Designing a small binder for uracil phosphoribosyltransferase

How does a small protein grip a surface that is both greasy and charged? This site on uracil phosphoribosyltransferase mixes leucines and aromatic rings with acids, bases and exposed backbone. Covering nonpolar groups is generally favorable, but a polar group stripped of water needs a new partner.

Here is the target: MAKVHVSDHPLIKHKVTILRDRDTDSLQFRNLIREITILLAYEATADLKLCPTKVQTPLAEAEGFELEESIGLVPILRAGLGMVNGIWELMPQAEVWHIGLYRDERTLKPVEYYNKLPIAPTVQVVLVLDPMLATGGSAVATIDILKRWGAQRIKYMGIIGAPEGVKHLAESHPDVDIYLAALDKHLTPEPQKPGDPPPGFIVPGLGDAGDRQFGTG

And here is our starting design, a 90-residue minibinder: MVFVDVEGNFIDIVIDDEERGIVVVSEAYYDKEEDYIDFYILIQKGRKSSLYNFEYDNGNVKRISEAKGNPDEDDLREIVEEVIDIIKSQ

Structure prediction before any mutation:
Amino acid sequence: MAKVHVSDHPLIKHKVTILRDRDTDSLQFRNLIREITILLAYEATADLKLCPTKVQTPLAEAEGFELEESIGLVPILRAGLGMVNGIWELMPQAEVWHIGLYRDERTLKPVEYYNKLPIAPTVQVVLVLDPMLATGGSAVATIDILKRWGAQRIKYMGIIGAPEGVKHLAESHPDVDIYLAALDKHLTPEPQKPGDPPPGFIVPGLGDAGDRQFGTG
Amino acid sequence: MVFVDVEGNFIDIVIDDEERGIVVVSEAYYDKEEDYIDFYILIQKGRKSSLYNFEYDNGNVKRISEAKGNPDEDDLREIVEEVIDIIKSQ
């Protein structure tokens, strides 16, 4: 059964607040994505399986553990590589696999343009990395591909999600646990008047990154 | 094959370079007014990947973090220049 985990960690809450701030510059923004991802990955990996091992300290043999499960990372563009950057700090041996999807402007459905996954899964746990869980369309499509590939244990990690995207993903893939740094109120609706924001943005979210970054507003 | 997706200041690039046997994935933030780019480059060769973070500022290119993953820096300079050219052409 799907579990939706929205973090209560004080550092995540603090850093998400800075991430949202319209005055946060591009360097801070990318650093915050990396930092929030590290903290969220700590929570998302709490159930990884261990196997026992032994090591020799300078003084004695010690009992210990190593990860039983190998991990793959599947970033969804945009800012998914910033999340890879964070997770590789913790798990430098994780493999990274890219699936190219874009949104067809007419149908609004994801279209696969690139997929060179090996014939069979090379990893046992897949973390799908997607900073913004808005409509959930890209996440659902990515996970569809991963399931056809044969991935058996899939987790989704995002920074900010909307209830619409969470519902869509959870209904489409109830076996995939969802980890979010924050869950926001809703997506923007279809515009009704000139000046209305474009549809499908998470509110309060991050705003329009272009307008924020160019200083036009 | 080269795929480019632009939304606001963000530019995503995928280059499937069959001759080199690599895939290049880049996520970039481009401030056109300042002539400034902050970008990641992921280079994938088989099961091995490496991730780099670069800054472009008015013609000057600087690596701003240590490489992560499995670095293989053959062709890295050429790949970085190609990615910058693609970004600036948008």
């Amino acid at each position: 059964m799907a579990k939706v985990h929205v973090s209560d960690h004080p550092l995540i809450k603090h850093k998400v607040t800075i991430l949202r701030d319209r005055d946060t510059d591009s360097l801070q923004f990318r650093n915050l994505i990396r930092e929030i991802t590290i903290l969220l990955a700590y929570e998302a990996t709490a159930d990884l399986k261990l196997c026992p091992t032994k090591v020799q300290t300078p003084l004695a043999e010690a009992e210990g553990f190593e990860l039983e499960e190998s991990i793959g990372l599947v970033p969804i563009l945009r800012a998914g590589l910033g999340m890879v950057n964070g997770i590789w700090e913790l798990m430098p041996q994780a493999e990274v696999w890219h699936i190219g999807l874009y949104r067809d402007e007419r149908t609004l459905k994801p279209v696969e343009y690139y997929n060179k996954l090996p014939i069979a899964p090379t990893v046992q746990v897949v973390l799908v990395l997607d900073p913004m869980l808005a409509t959930g369309g890209s996440a659902v499509a990515t996970i569809d591909i991963l399931k056809r590939w044969g991935a058996q244990r899939i987790k989704y990690m995002g920074i900010i999600g909307a209830p619409e995207g969470v519902k869509h993903l959870a209904e489409s893939h109830p076996d995939v646990d969802i980890y979010l740094a924050a869950l926001d109120k809703h997506l923007t609706p279809e515009p009704q008047k000139p000046g209305d924001p474009p549809p499908g943005f998470i509110v309060p979210g991050l705003g329009d990154a272009g307008d924020r970054q160019f200083g036009t507003g | 094959m080269v795929f480019v997706d632009v939304e606001g200041n963000f530019i995503d690039i995928v280059i499937d370079d069959e001759e080199r046997g690599i895939v290049v994935v880049s996520e970039a933030y481009y401030d056109k007014e300042e002539d400034y780019i902050d970008f990641y480059i992921l280079i994938q060769k088989g099961r091995k990947s490496s991730l780099y973070n670069f800054e472009y500022d008015n013609g000057n290119v600087k690596r701003i973090s240590e490489a992560k993953g499995n670095p293989d820096e053959d062709d890295l300079r050429e790949i970085v220049e190609e990615v910058i050219d693609i970004i600036k052409s948008q």

Every structure and every effect on binding here comes from computation, not from experiment. Each mutant is compared with the parent sequence, the best design so far. Mutations are always in the binder.

Mutant 1 combines Tyr40Phe, Asn53Gln and Ala67Lys. Strand residue Tyr40 rests against target Leu81 and Gly82, Asn53 grazes target Arg30, and loop residue Ala67 has no steady partner. The mutant ranks worse. Phe40 keeps its packing and Lys67 pairs with target Glu89, but binder Glu18 loses its salt bridge to target Lys116. A new charge pair evidently guarantees nothing.

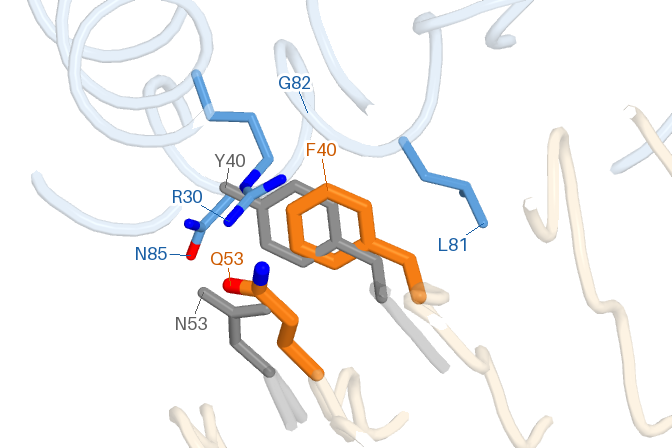
Tyr40Phe and Asn53Gln near target Arg30, Leu81, Gly82 and Asn85, with old side chains gray, new ones orange and target residues blue. These views use one predicted model apiece and draw its polar contacts as dashes; some don't hold up in repeat predictions, and the text doesn't count them.

Mutant 2 makes two strand mutations, Phe3Tyr and Asp38Leu. Phe3 lies against target Tyr102 and Tyr113, while Asp38 forms a salt bridge with target Arg30. The score is essentially unchanged, and we keep the parent. Tyr3 meets the same rings, and Leu38 packs against target Arg30 and Phe214, perhaps making up for the lost charge pair.

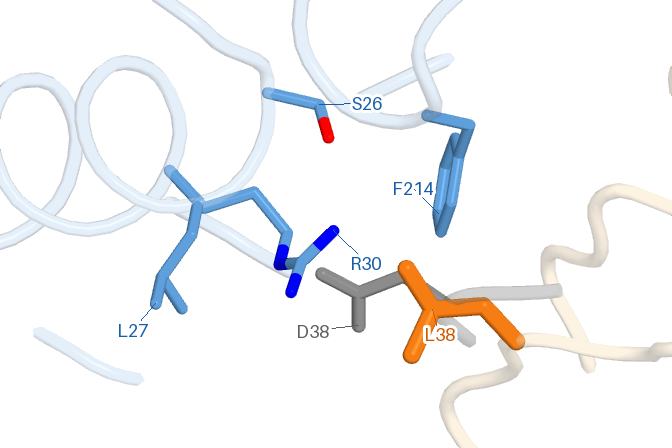
Asp38Leu beside target Arg30 and Phe214.

Mutant 3 pairs Glu27Leu with Tyr30Trp, on one strand. Glu27 hydrogen-bonds to the backbone of target Ala79, Gly80 and Leu81; binder Tyr30 has no lasting contact. This one ranks level with the parent, which stays. Leucine cannot make those bonds, but it reaches target Phe214, and binder Asp12 gains a salt bridge to target Arg78. Gains may balance losses.

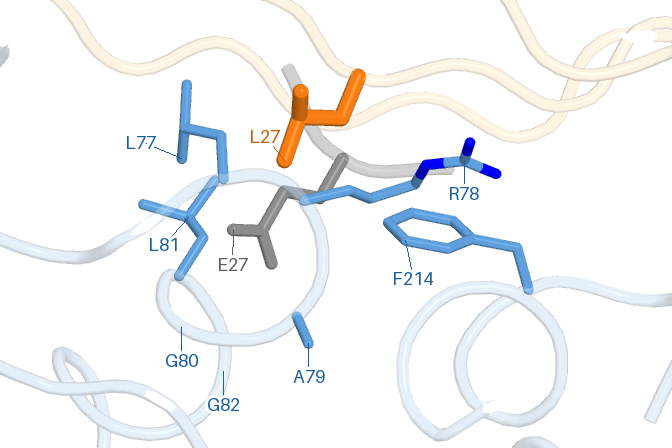
Glu27Leu along target residues Leu77 to Gly82 and Phe214.

Mutant 4 carries Asp16Glu, Glu33Gln and Leu42Arg. Asp16 touches target Tyr114 and pairs with Lys116, loop residue Glu33 is free, and strand residue Leu42 sits among target Leu81, Trp88 and Val96. The result is a poorer predicted binder. Glu16 keeps its salt bridge but leaves Tyr114; Arg42 bonds to the Val96 backbone but leaves Trp88. Putting a charge in that nonpolar patch is a plausible cost.

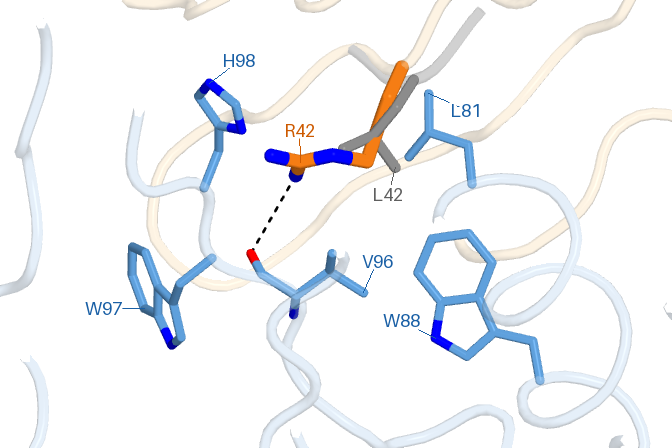
Leu42Arg among target Leu81, Trp88 and Val96.

Mutant 5 has two loop mutations, Glu33Gln and Arg47Leu. Glu33 has no steady partner, whereas Arg47 lies against target Trp97 and Thr122 and pairs with Glu95. Together they are predicted to diminish binding. Leu47 preserves the Trp97 and Thr122 contacts, but the salt bridge goes and the binder shifts. Nonpolar contact alone may be insufficient here.

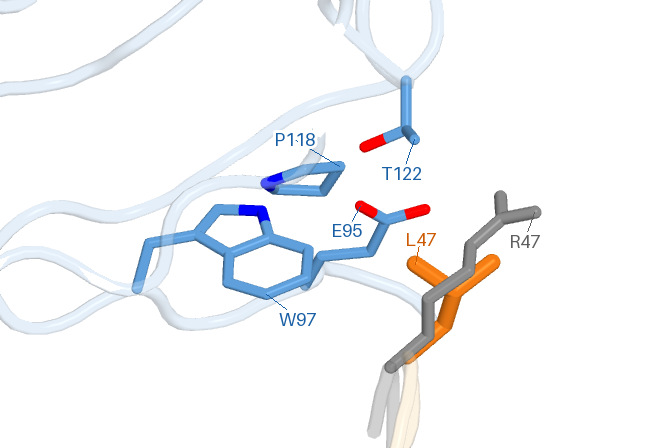
Arg47Leu near target Glu95, Trp97 and Thr122.

Mutant 6 introduces Ile22Gln and Gly69Pro. Strand residue Ile22 makes no stable contact, and loop residue Gly69 just brushes target Trp88. The mutant is far inferior by the score. Gln22 hydrogen-bonds to target Tyr114, but the binder moves and its Glu7 loses target Arg78. Proline may strain the loop, or glutamine may unsettle the strand; we cannot separate them.

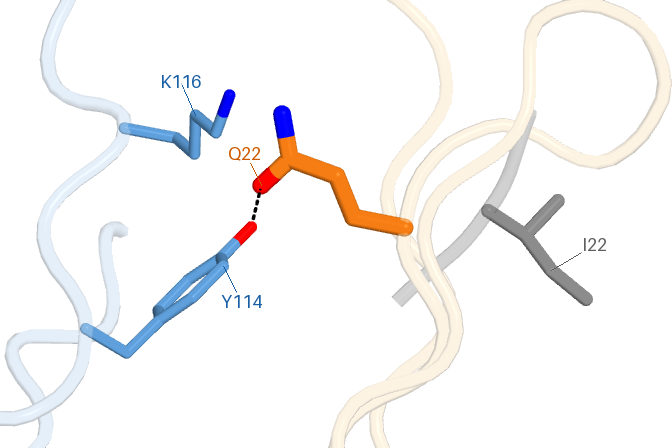
Ile22Gln beside target Tyr114 and Lys116.

Mutant 7 brings Tyr29Gln and Arg47Ser. Strand residue Tyr29 skims target Phe214, and Arg47 spans target Glu95, Trp97 and Thr122. It ranks worse than the parent. Gln29 gains a hydrogen bond to target Thr216, while Ser47 touches only Glu95, with no salt bridge. Losing arginine's reach and charge probably matters.

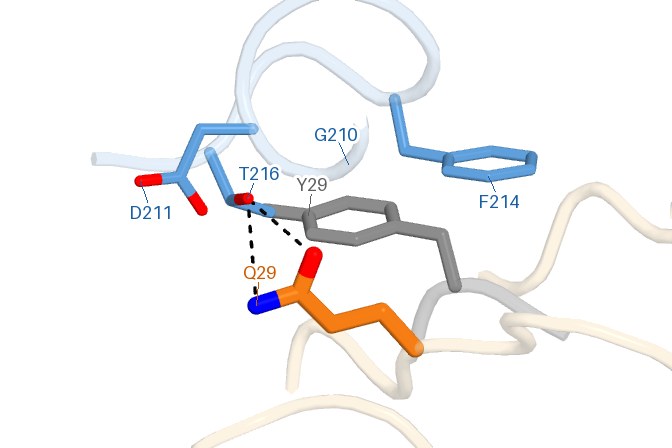
Tyr29Gln near target Phe214 and Thr216, with the old binder laid onto the new pose.

Mutant 8 combines Tyr29Lys, Lys32Ser and Arg47Ser. Tyr29 is at the edge of target Phe214, loop residue Lys32 is unengaged, and Arg47 pairs with target Glu95. Predicted binding diminishes. Lys29 and Ser32 add no firm contact, and Ser47 touches target Glu95 and Trp97 without a charge pair. Arg47 is the common loss in mutants 5, 7 and 8, though it never changes alone.

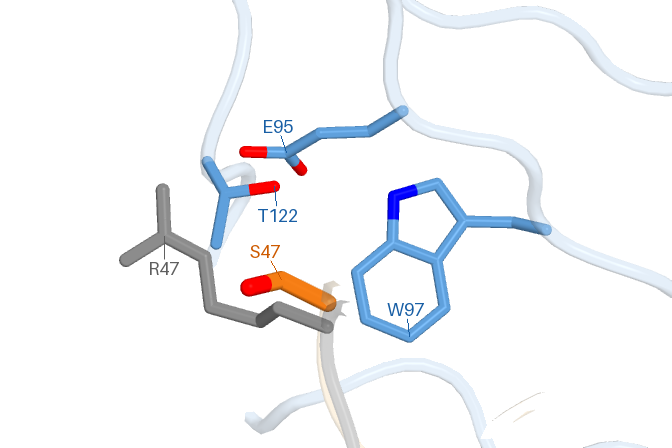
Arg47Ser near target Glu95, Trp97 and Thr122.

Mutant 9 contains Glu18Asp, Asp38Asn and Leu42Phe. Loop residue Glu18 pairs with target Lys116, Asp38 pairs with target Arg30, and Leu42 meets target Leu81, Trp88 and Val96. By the score, this mutant is inferior. Phe42 keeps all three neighbors, but the shorter Asp18 and neutral Asn38 each give up a salt bridge. Those losses could explain it, as could the ring's bulk.

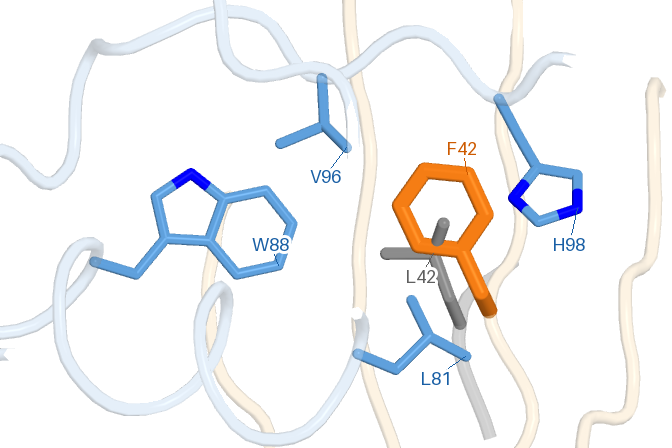
Leu42Phe among target Leu81, Trp88 and Val96.

Mutant 10 makes the strand mutations Val14Gln, Glu27Leu and Asp38Tyr. Val14 contacts target His98 and Tyr113, Glu27 binds the target backbone, and Asp38 pairs with target Arg30. We get a poorer predicted binder. Gln14 and Tyr38 hydrogen-bond to Tyr113 and Arg30 respectively, but the His98 contact, backbone bonds and Arg30 salt bridge disappear. Since mutants 2 and 3 each tolerate one of the latter two losses, the cost may be cumulative or come from the new side chains.

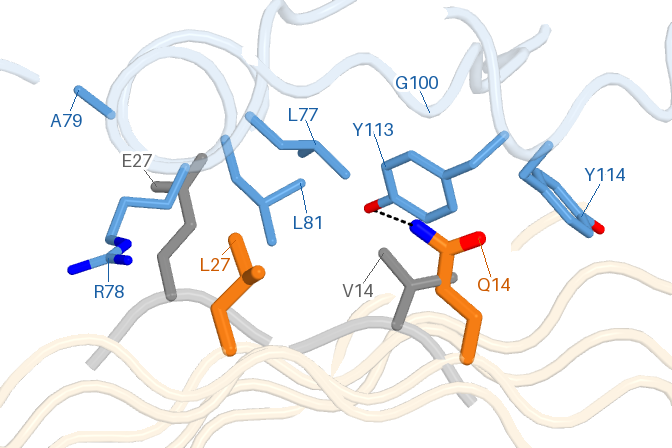
Glu27Leu and Val14Gln near target Arg78, Leu81, Tyr113 and Tyr114.

Mutant 11 alters the strands with Phe10Glu, Asp12Val and Tyr29Phe. Phe10 leans on target Arg78, Asp12 on target Leu77, and Tyr29 scarcely reaches target Phe214. The trio is predicted to boost binding and becomes the parent sequence. Glu10 pairs with Arg78 and bonds to the backbone of target Asp211, despite nearby negative charges on Asp208 and Asp211. Val12 packs against Leu77 and Arg78, and Phe29 against target Phe214 and Thr216. The gain plausibly comes from matching charge to charge and nonpolar to nonpolar, though no single mutation can claim it.

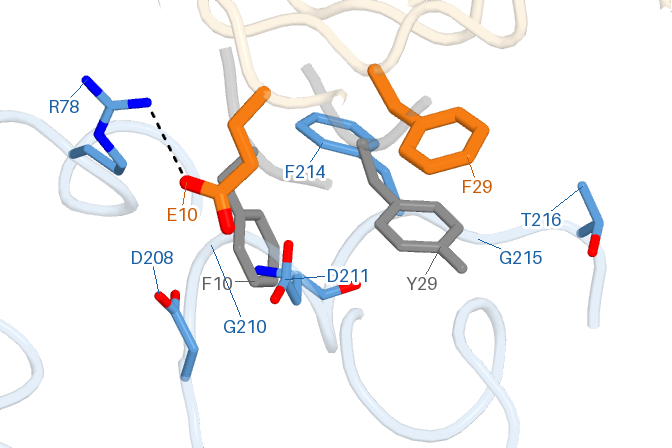
Phe10Glu and Tyr29Phe near target Arg78, Asp208, Asp211, Phe214 and Thr216.

Mutant 12 removes two strand hydroxyls with Tyr36Phe and Ser49Ala. Tyr36 has no regular target partner; Ser49 now touches target Trp88 and Val96. It is superior by the score, so both mutations join the parent sequence. Phe36 stays off the target, Ala49 retains Trp88, and binder Gln44 gains a bond to the Val96 backbone. A methyl may suit this nonpolar patch better, but the contacts do not settle the cause.

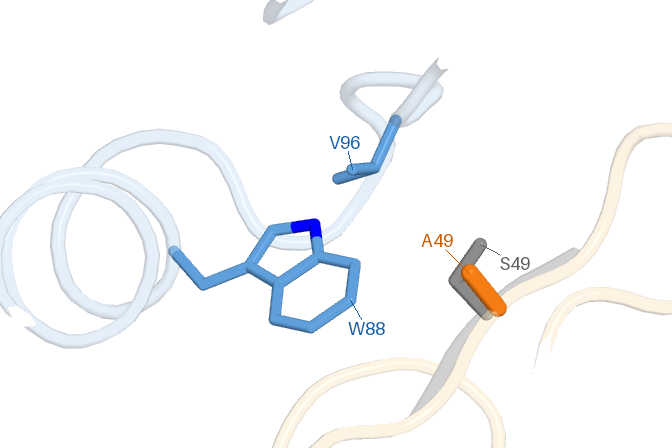
Ser49Ala beside target Trp88 and Val96.

Mutant 13 combines Val23Leu and Phe29Tyr, on one strand. Val23 contacts target Tyr114 and Lys116, and Phe29 contacts target Phe214. The pair ranks worse. Leu23 exchanges Lys116 for target His98, while Tyr29 keeps Phe214 and adds Thr216. The extra bulk or the restored hydroxyl may be unwelcome, but the contacts offer no clear explanation.

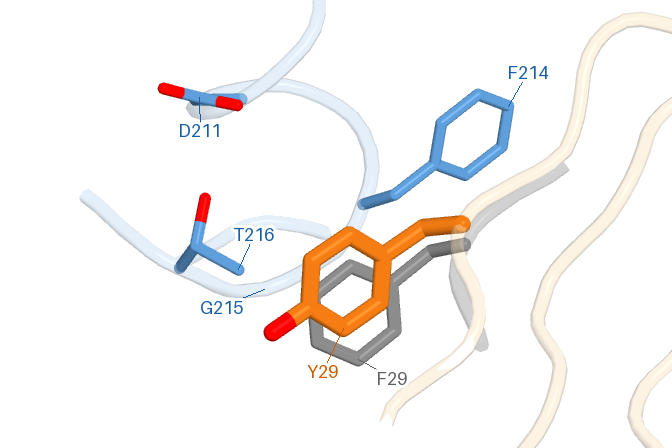
Phe29Tyr near target Phe214 and Thr216.

Mutant 14 applies Tyr40Phe and Ala67Lys to the current parent. Tyr40 now touches target Arg30, Leu81, Gly82 and Phe214, while Ala67 remains free. These mutations are predicted to diminish binding. Phe40 loses Phe214. Lys67 hydrogen-bonds to target Asn85 and pairs with Glu89, but binder Lys68 loses its own Asn85 bond, so the adjacent lysines may compete.

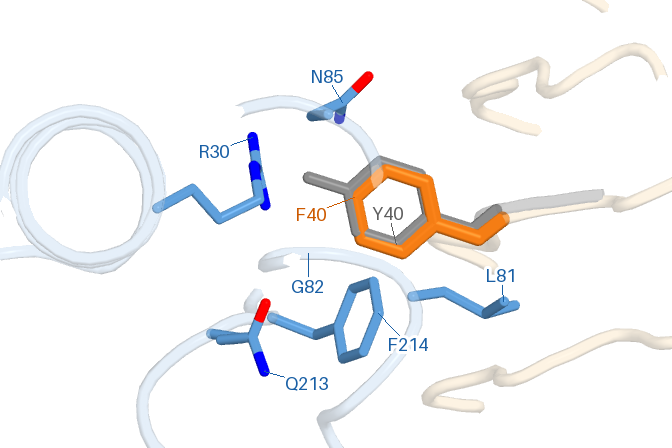
Tyr40Phe near target Arg30, Leu81, Gly82 and Phe214.

Mutant 15 joins Phe3Tyr with Asn53Gln. Phe3 rests on target Tyr102 and Tyr113, and strand residue Asn53 only grazes target Arg30. Predicted binding holds steady, and the parent stays. Both replacements keep the same partners, suggesting that the added hydroxyl and length matter little.

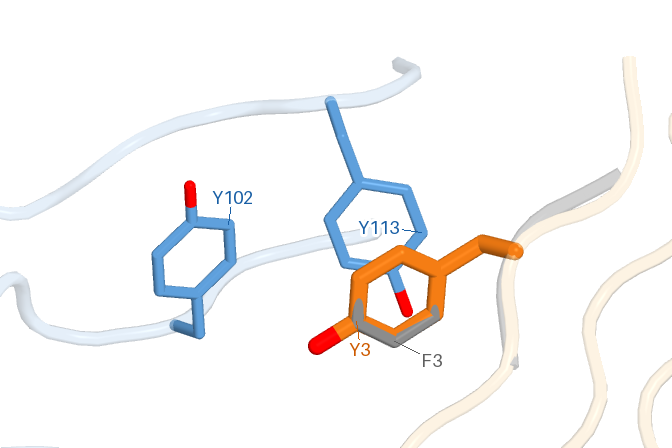
Phe3Tyr against target Tyr102 and Tyr113.

The best design overall is mutant 12, a better predicted binder than the start, with a confidently modelled interface. It carries Phe10Glu, Asp12Val, Tyr29Phe, Tyr36Phe and Ser49Ala.

Its sequence is: MVFVDVEGNEIVIVIDDEERGIVVVSEAFYDKEEDFIDFYILIQKGRKASLYNFEYDNGNVKRISEAKGNPDEDDLREIVEEVIDIIKSQ

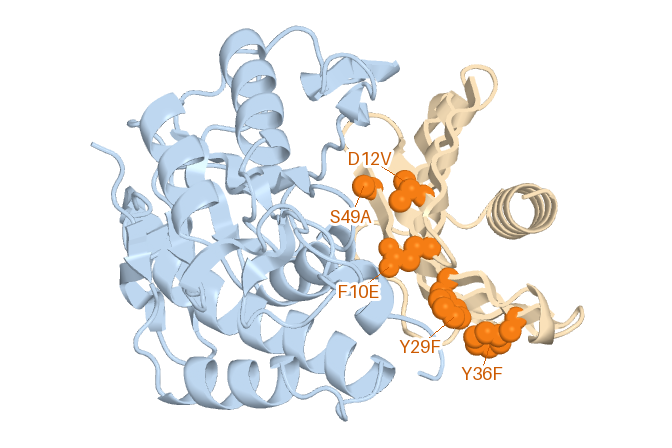
The whole final complex, with the target pale blue, the binder pale orange and side chains that differ from the start as orange spheres.

So what does this target want? With the caution that mutations always come in groups, the predictions favor a nonpolar strand face. Binder Leu42, Ala49 and Leu51 cover the patch around target Leu81 and Trp88, with Tyr40 alongside. Val12 meets target Leu77, Val14 and Val23 meet target Tyr114, and Phe29 meets target Phe214. Either phenylalanine or tyrosine serves at binder position 3.

Around that face, the predictions favor complementary charges: acids at binder positions 5, 7 and 10 for target Arg78, Asp16 for target Lys116, Arg47 for target Glu95, and Lys68 for target Glu89. Binder Glu27 and Asp38 supply further polar contacts, although leucine appears tolerable at either.

They disfavor designs that replace binder Arg47, put charge or a ring at position 42, or combine Phe40 with Lys67, and most strongly the pairing of Gln22 with Pro69.